# Side-chain replacements in a minibinder for an HU protein

The target is an HU family DNA-binding protein from Parabacteroides.

Target sequence: MNKTDLVNALAEKMGIPQYKSRQFLNAFQDVLKDSLGQEAIVLQGFGTFEPWKQTERQGRNPRTGIPCMIEARTSVKFKPGKFLLKALNTHDK

Starting minibinder sequence: QSPSAKRNRRRMARVIALTFLAMFGISMLKDIGDPKSKESKKLKRKTLRKLRTARRLAKLLIKKKGGAAQFFYEFNDMAIKKLQ

Backbone model:
């Protein structure tokens, strides 16, 4: 499912025009971009987007074995909430 | 960033999180299919609460966040009217 498919599915679920669904998804992405550098985004019951900051550290070039600096970076992980996990595993109960 | 800018960014993130969770709740209400069940009535109440909270918070942010806050105010308002 790509972004266009998701826009269409959300528009159908909400009973709204596709352009409003697209506007929502774009705004959601923008808020994630603006916030995840500083704080988690908690969708209570569904899951949490957590920033994972990795500080600059010494590493090794995997091709040469020569020591190098691994730059500081921010990554993101998603932790599913119990309600989402329940929904995904309904047939297992 | 200033303390007020950080606060307004967090408030906008909360508006969007509440809106997302309410959309998930609406989807689940359609999947359940029985509007008279205790489960459906409880989920509908929780979903409306999220929509109303998001609408209220978005309204407070309209002068500071402009078009994005206005969009979420209108989006949540429309969703409340459809769900009620």
């Amino acid at each position: 499912m790509n972004k266009t498919d998701l826009v269409n599915a959300l528009a159908e679920k909400m009973g709204i025009p596709q352009y409003k669904s697209r506007q929502f998804l774009n705004a959601f992405q923008d808020v994630l971009k603006d916030s995840l550098g500083q704080e988690a985004i908690v969708l209570q019951g569904f899951g949490t987007f957590e920033p994972w900051k990795q500080t600059e550290r010494q590493g090794r070039n995997p091709r040469t074995g020569i020591p190098c600096m691994i730059e500081a970076r921010t990554s993101v992980k998603f932790k599913p909430g119990k309600f989402l996990l329940k929904a995904l595993n309904t047939h297992d109960k | 960033q200033s303390p007020s800018a950080k606060r307004n960014r967090r408030r906008m993130a909360r508006v969007i999180a509440l809106t997302f969770l309410a959309m998930f709740g609406i989807s689940m209400l359609k999947d359940i299919g029985d509007p008279k069940s205790k489960e459906s009535k409880k989920l509908k109440r929780k979903t409306l609460r999220k929509l109303r909270t998001a609408r209220r918070l978005a309204k407070l942010l309209i002068k500071k966040k402009g078009g994005a806050a206005q969009f979420f105010y209108e989006f949540n308002d429309m969703a409340i009217k459809k769900l009620q």

All structures and outcomes here are computed predictions about the interface, with no experiment behind them.

## 1. K82A

What happens when a lysine in the binder's third helix shrinks to alanine?

Result: The predicted effect is negative, so the starting design remains the incumbent, the best design so far. Neither version is placed reliably on the target, so contacts cannot explain the difference.

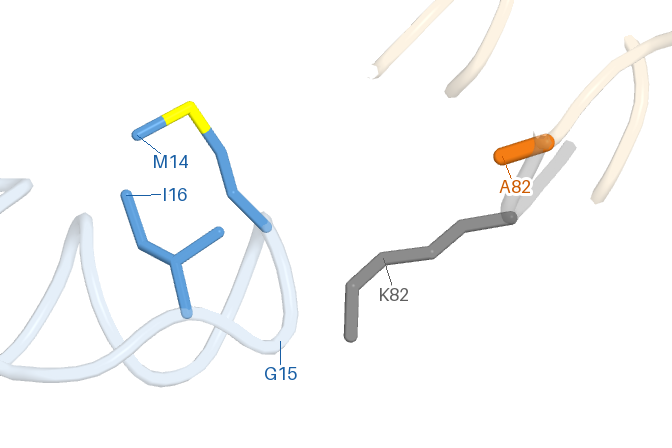
Binder replacement K82A, with the old side chain in gray, the new one in orange, and target residues M14, G15 and I16 in blue. Throughout, dashed lines are the polar contacts of just the one model drawn; the text counts only contacts that most of the models share.

## 2. F71G

How does the binder fare with glycine for a phenylalanine in helix 3?

Result: This mutant is inferior by the score and is set aside. Glycine removes an aromatic ring and tends to loosen helices, but with both poses uncertain, the cause is unknown.

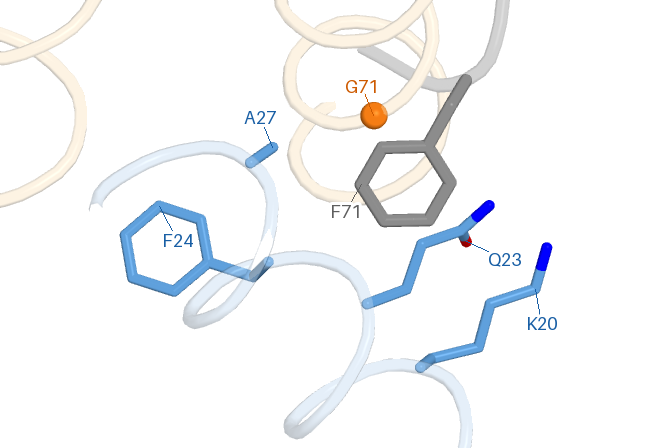
Binder replacement F71G beside target K20, Q23, F24 and A27.

## 3. F24V

Does it matter if the binder's F24, in helix 1, becomes a smaller, branched valine?

Result: The replacement is predicted to be harmless but brings no gain, and the incumbent stays. Without a dependable binding pose, it says little about what this position prefers.

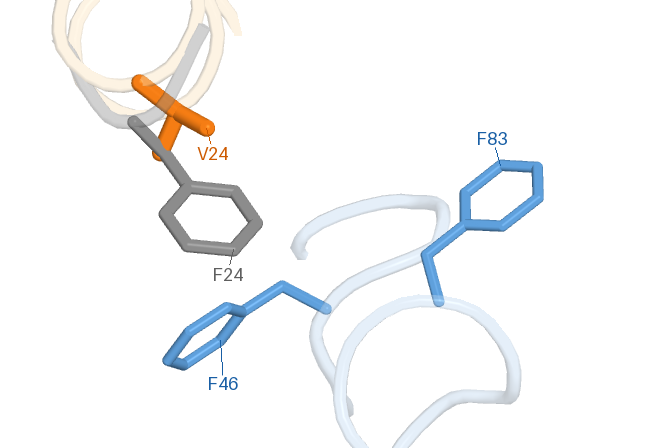
Binder replacement F24V with target F46 and F83.

## 4. L21E

What does a negatively charged glutamate do in place of a helix 1 leucine?

Result: Predicted affinity increases greatly, and the mutant becomes the incumbent. Where the earlier pose is uncertain, binder E21 now rests against target L43 and Q44 and hydrogen-bonds to the backbone of Q44. Leucine's side chain cannot make that bond, which may help fix the helix where a target strand runs into a loop.

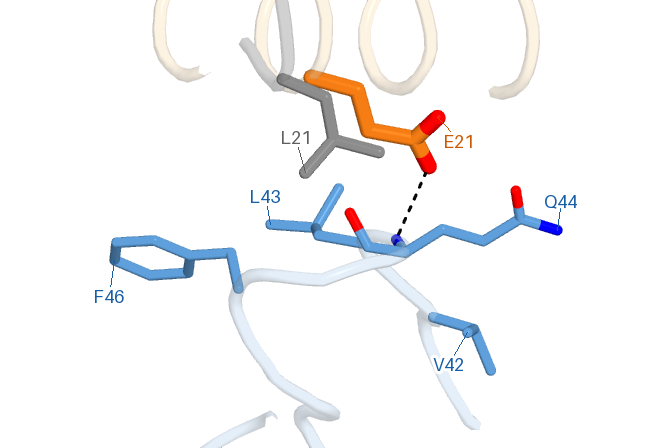
Binder replacement L21E with target V42, L43, Q44 and F46.

## 5. F24M

With E21 in place, what follows from trading the binder's F24 for a flexible methionine?

Result: The trade is predicted to be harmful and is not kept. The phenylalanine lies against target G45, F46, F83 and L84, whereas methionine reaches only F46. Binder I16 also loses target A27. Thinner coverage of this nonpolar patch is a plausible cause.

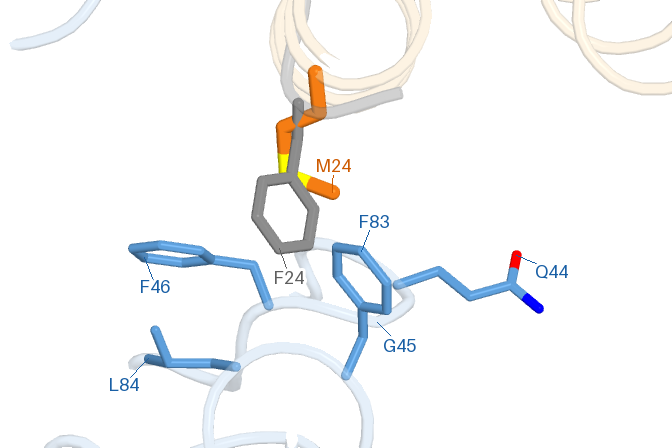
Binder replacement F24M among target Q44, G45, F46, F83 and L84.

## 6. A13L+F24M+A79L

What if that methionine comes with leucines replacing alanines in helices 1 and 3?

Result: The combination is superior by the score, and all three replacements enter the incumbent. Binder A13 only grazes target V31 and S35, while L13 sits against target E39 and I41. Binder M24 holds target G45 and F46 but gives up F83 and L84, and binder L79 just brushes target I16.

Elsewhere, binder K30, F75 and K82 gain packing with target K13, K20 and G15, respectively, while binder I16 loses target A27 and binder F71 loses target K20. Since F24M alone is unfavorable, the gain probably involves one or both leucines, though neither is tested separately.

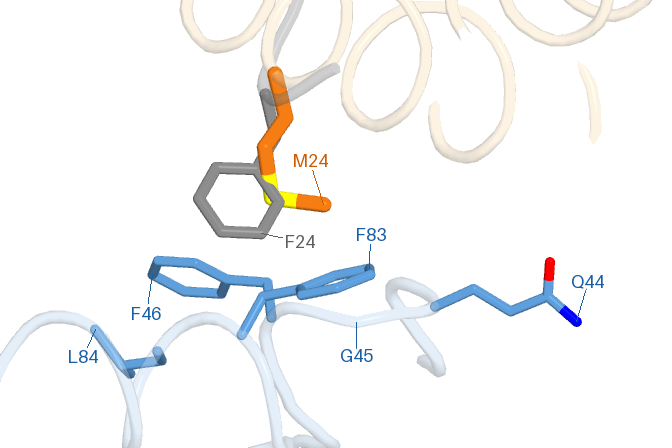
Binder replacement F24M from this combination, with target Q44, G45, F46, F83 and L84.

## 7. M23W

How does tryptophan compare with methionine at binder position 23, in helix 1?

Result: Predicted affinity decreases sharply, so methionine stays. Binder M23 nestles against L10, M14 and F24 in the target's helices. Tryptophan loses target F24, and binder F20 also parts from target F28. The bulky, rigid ring may fit poorly enough to disturb neighboring packing.

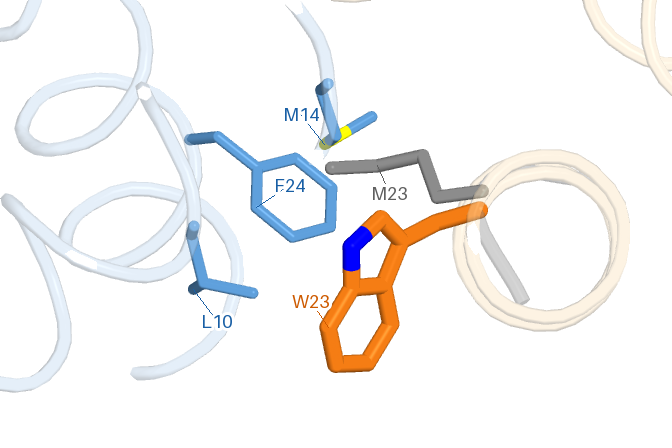
Binder replacement M23W with target L10, M14 and F24.

## 8. S27E

What comes of turning a helix 1 serine into glutamate next to a target lysine?

Result: The predicted effect is negative, and S27 is retained. Either residue touches target K13, but in the mutant that lysine loses its salt bridge to binder D31 and its packing with binder K30. The added charge may upset an existing arrangement, a cost that new contacts, such as binder L13 with target V31, apparently do not repay.

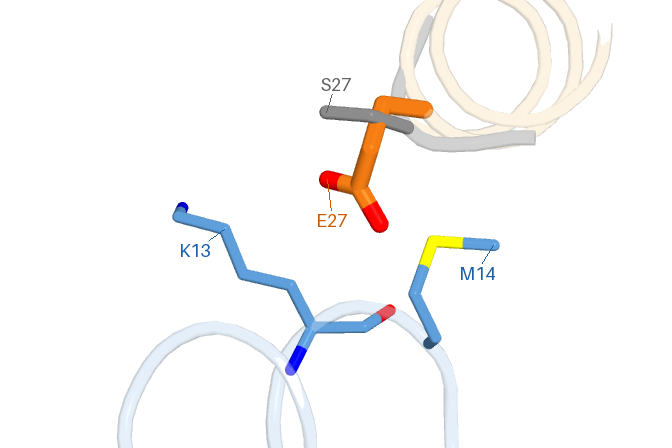
Binder replacement S27E near target K13 and M14.

## 9. K46E

Does reversing a charge in the binder's second helix make a difference?

Result: Predicted affinity is about unchanged, and the incumbent stands. Neither lysine nor glutamate here keeps in contact with the target, which probably explains the tolerance, although binder K30 does lose its packing against target K13.

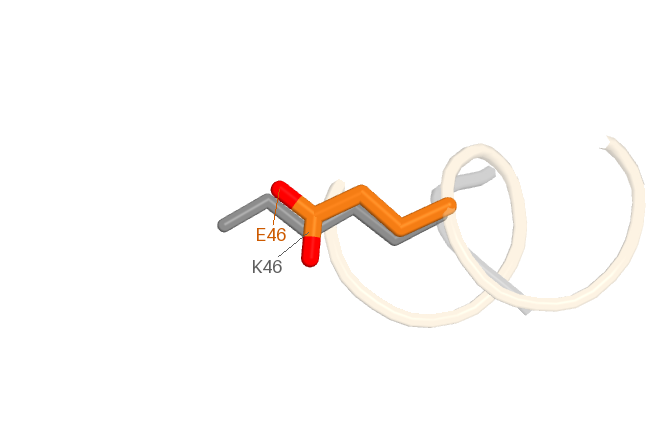
Binder replacement K46E, with no target residue near enough to draw.

## 10. M23V+K30N+F71D

How does the binder respond to valine and asparagine in helix 1, together with aspartate in helix 3?

Result: This mutant is far inferior by the score, and none of it carries forward. Binder V23 keeps target M14 but no longer reaches L10 or F24. Binder N30 preserves the hydrogen bond to the backbone of target K13, without lysine's packing. Binder F71 lies against target Q23 and F24, while D71 merely skims Q23 and A27.

A salt bridge forms between binder E74 and target K20, but the one between binder R10 and target E39 disappears. Lost nonpolar packing around target F24 is a likely contributor, though no single replacement can be blamed.

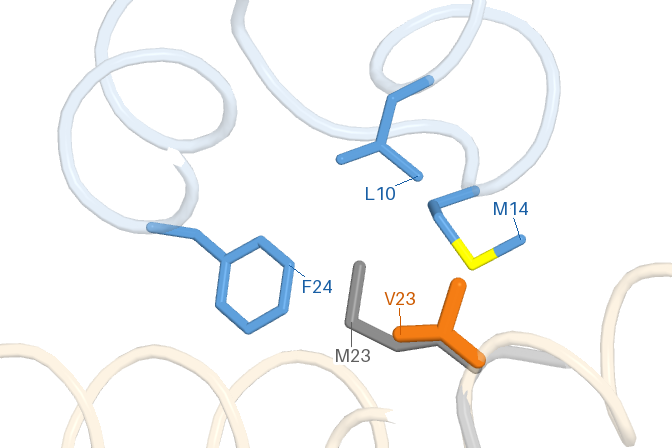
Binder replacement M23V from this combination, with target L10, M14 and F24.

## 11. M24Y

What does tyrosine, an aromatic ring with a hydroxyl, do at binder position 24?

Result: It is predicted to be harmful, so M24 remains. Methionine rests on target G45 and F46, whereas tyrosine makes only glancing contact with target F83 and L84. Phenylalanine packs well here in an earlier incumbent, so the trouble may be the extra length and polarity of the hydroxyl.

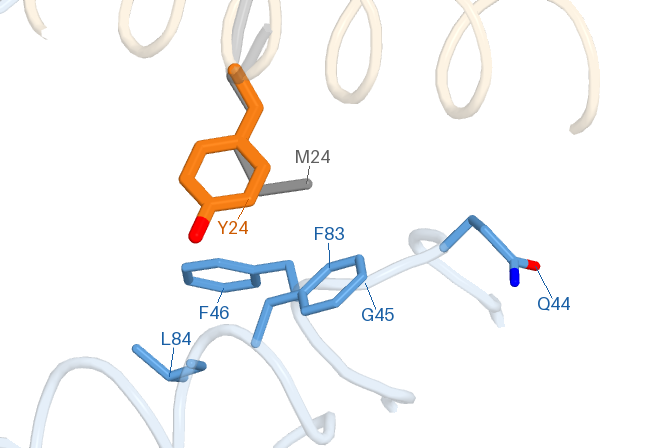
Binder replacement M24Y among target Q44, G45, F46, F83 and L84.

## 12. F20L

What is the effect of exchanging F20, in binder helix 1, for leucine?

Result: The predicted effect is strongly negative, and the incumbent is unchanged. Binder F20 spans target F24, F28, L43 and F46, and leucine misses F46. Binder M24 also loses target G45, and binder F75 loses target K20. The ring seems to supply the reach needed to link the target's helix and strand surfaces.

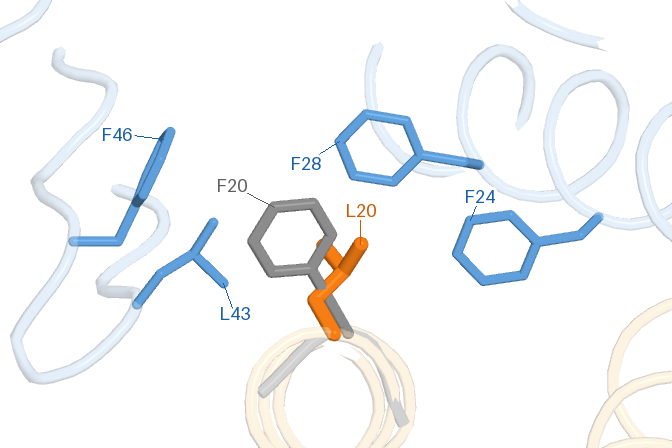
Binder replacement F20L with target F24, F28, L43 and F46.

## 13. M23F

How does phenylalanine, smaller than tryptophan, fare at binder position 23?

Result: Predicted affinity decreases steeply, and the mutant is dropped. The ring touches target L10, M14 and F24 just as methionine does, so these contacts do not explain the fall. Binder K82 loses its packing with target G15 and I16, which suggests that accommodating a ring may shift the binder.

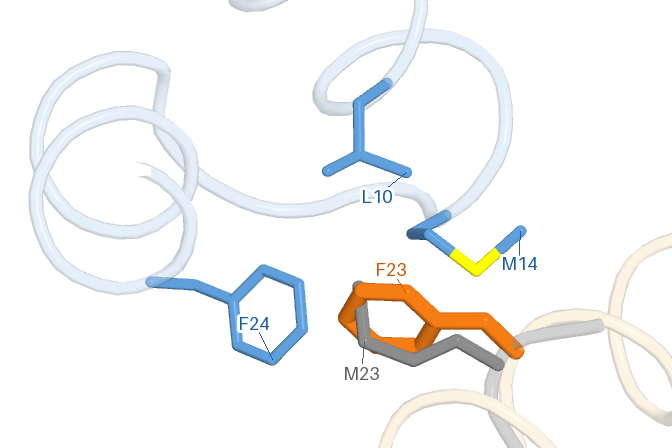
Binder replacement M23F beside target L10, M14 and F24.

## 14. F20I

What about isoleucine, branched closer to the backbone than leucine, at binder position 20?

Result: The mutant is inferior by the score, so F20 stays. Like leucine, isoleucine keeps target F24, F28 and L43 but misses F46, again pointing to the value of the ring's reach. The contacts do not clearly show why it costs less than leucine.

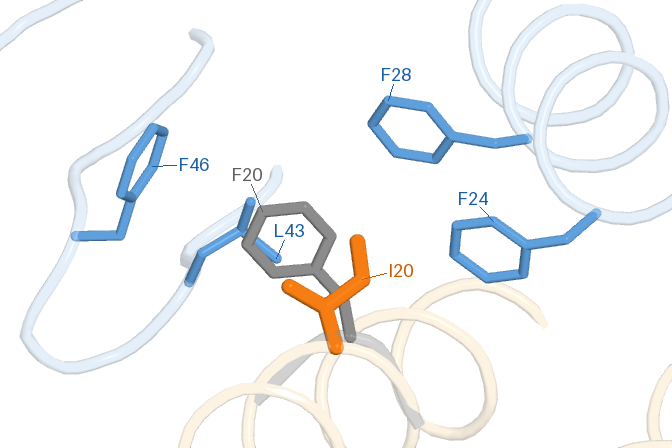
Binder replacement F20I beside target F24, F28, L43 and F46.

## 15. M23L

What happens with leucine, close to methionine in size, at binder position 23?

Result: The predicted effect is roughly neutral, and the incumbent keeps M23. Leucine holds target M14 and F24 while losing L10, and binder M78 gains target K20. A medium-sized, nonaromatic hydrophobic side chain appears to suit this site.

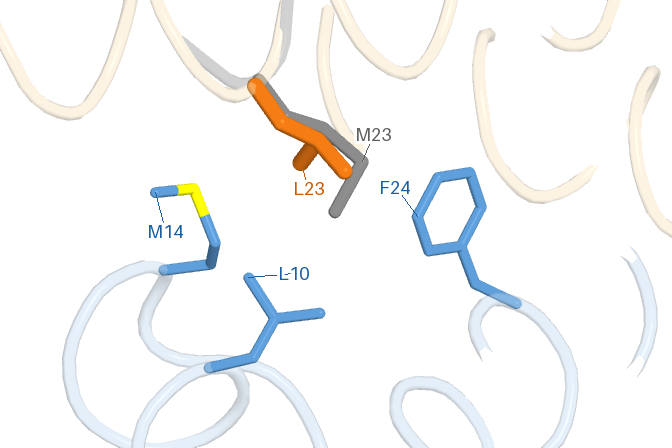
Binder replacement M23L with target L10, M14 and F24.

## 16. L13Y

How does tyrosine compare with the leucine now at position 13 of binder helix 1?

Result: The replacement is predicted to be harmful and is not adopted. Leucine lies against target E39 and I41, while tyrosine contacts target V31 instead. The salt bridge from binder R10 to target E39 also goes, so the larger ring may unsettle this end of the interface.

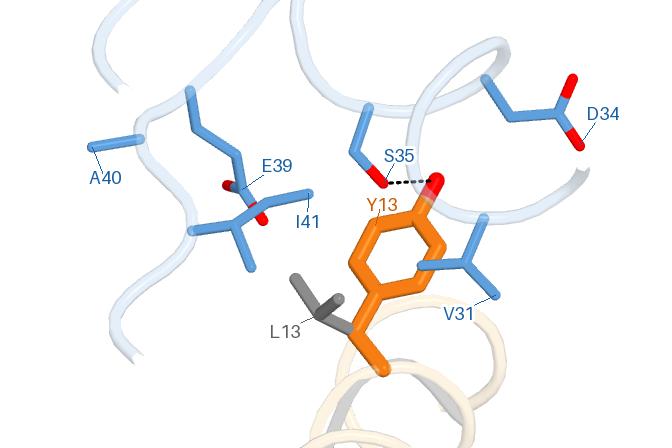
Binder replacement L13Y with target V31, D34, S35, E39, A40 and I41.

## 17. I16A

What follows when an isoleucine in binder helix 1 is trimmed to alanine?

Result: Predicted affinity increases, making this mutant the incumbent. Alanine still meets target F28 and V31, while binder R9 gains packing with target D34 and Q38, and binder L13 with target V31. The smaller side chain may let the helix settle closer.

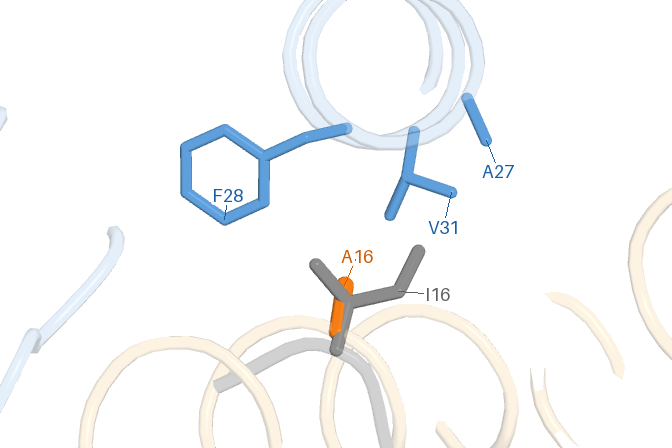
Binder replacement I16A near target A27, F28 and V31.

## What do the predictions favor against this target?

The best design overall carries A13L+I16A+L21E+F24M+A79L. It is far superior to the start by the score, and its interface is predicted with confidence.

Final sequence: QSPSAKRNRRRMLRVAALTFEAMMGISMLKDIGDPKSKESKKLKRKTLRKLRTARRLAKLLIKKKGGAAQFFYEFNDMLIKKLQ

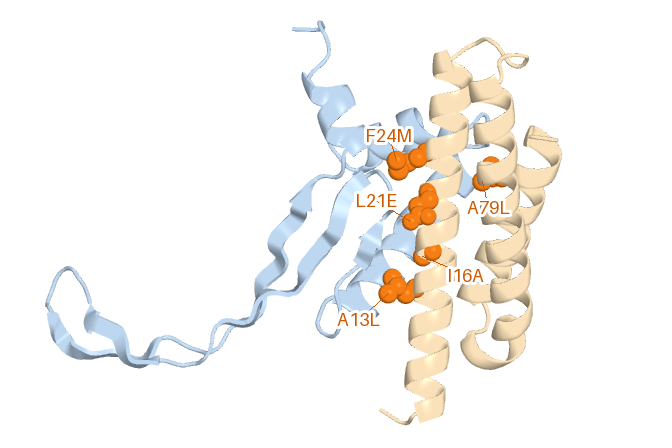
The whole final complex, with the target in pale blue, the binder in pale orange and side chains that differ from the start as orange spheres.

The predictions favor a largely hydrophobic face on binder helix 1, with each side chain sized to its site. That means phenylalanine at 20 to reach target F46, methionine or leucine at 23, a small alanine at 16, and leucine over tyrosine at 13. Binder position 24 favors a nonpolar side chain: the best design has methionine, although phenylalanine is superior in their only direct comparison.

Polar contacts surround this core. Glutamate at binder position 21, bonded to the backbone of target Q44, gives the largest predicted gain. Binder R9 and R10 form salt bridges with target E39, and binder K30 and D31 engage target K13. From helix 3, binder F71, F72 and F75 gather around target F24, while binder K82 hydrogen-bonds to the backbone of target G15.

On the binder, the predictions disfavor aromatic rings at 23, leucine or isoleucine at 20, tyrosine at 13 or 24, and glutamate at 27. Less clearly, they also argue against stripping the side chains from 71 and 82.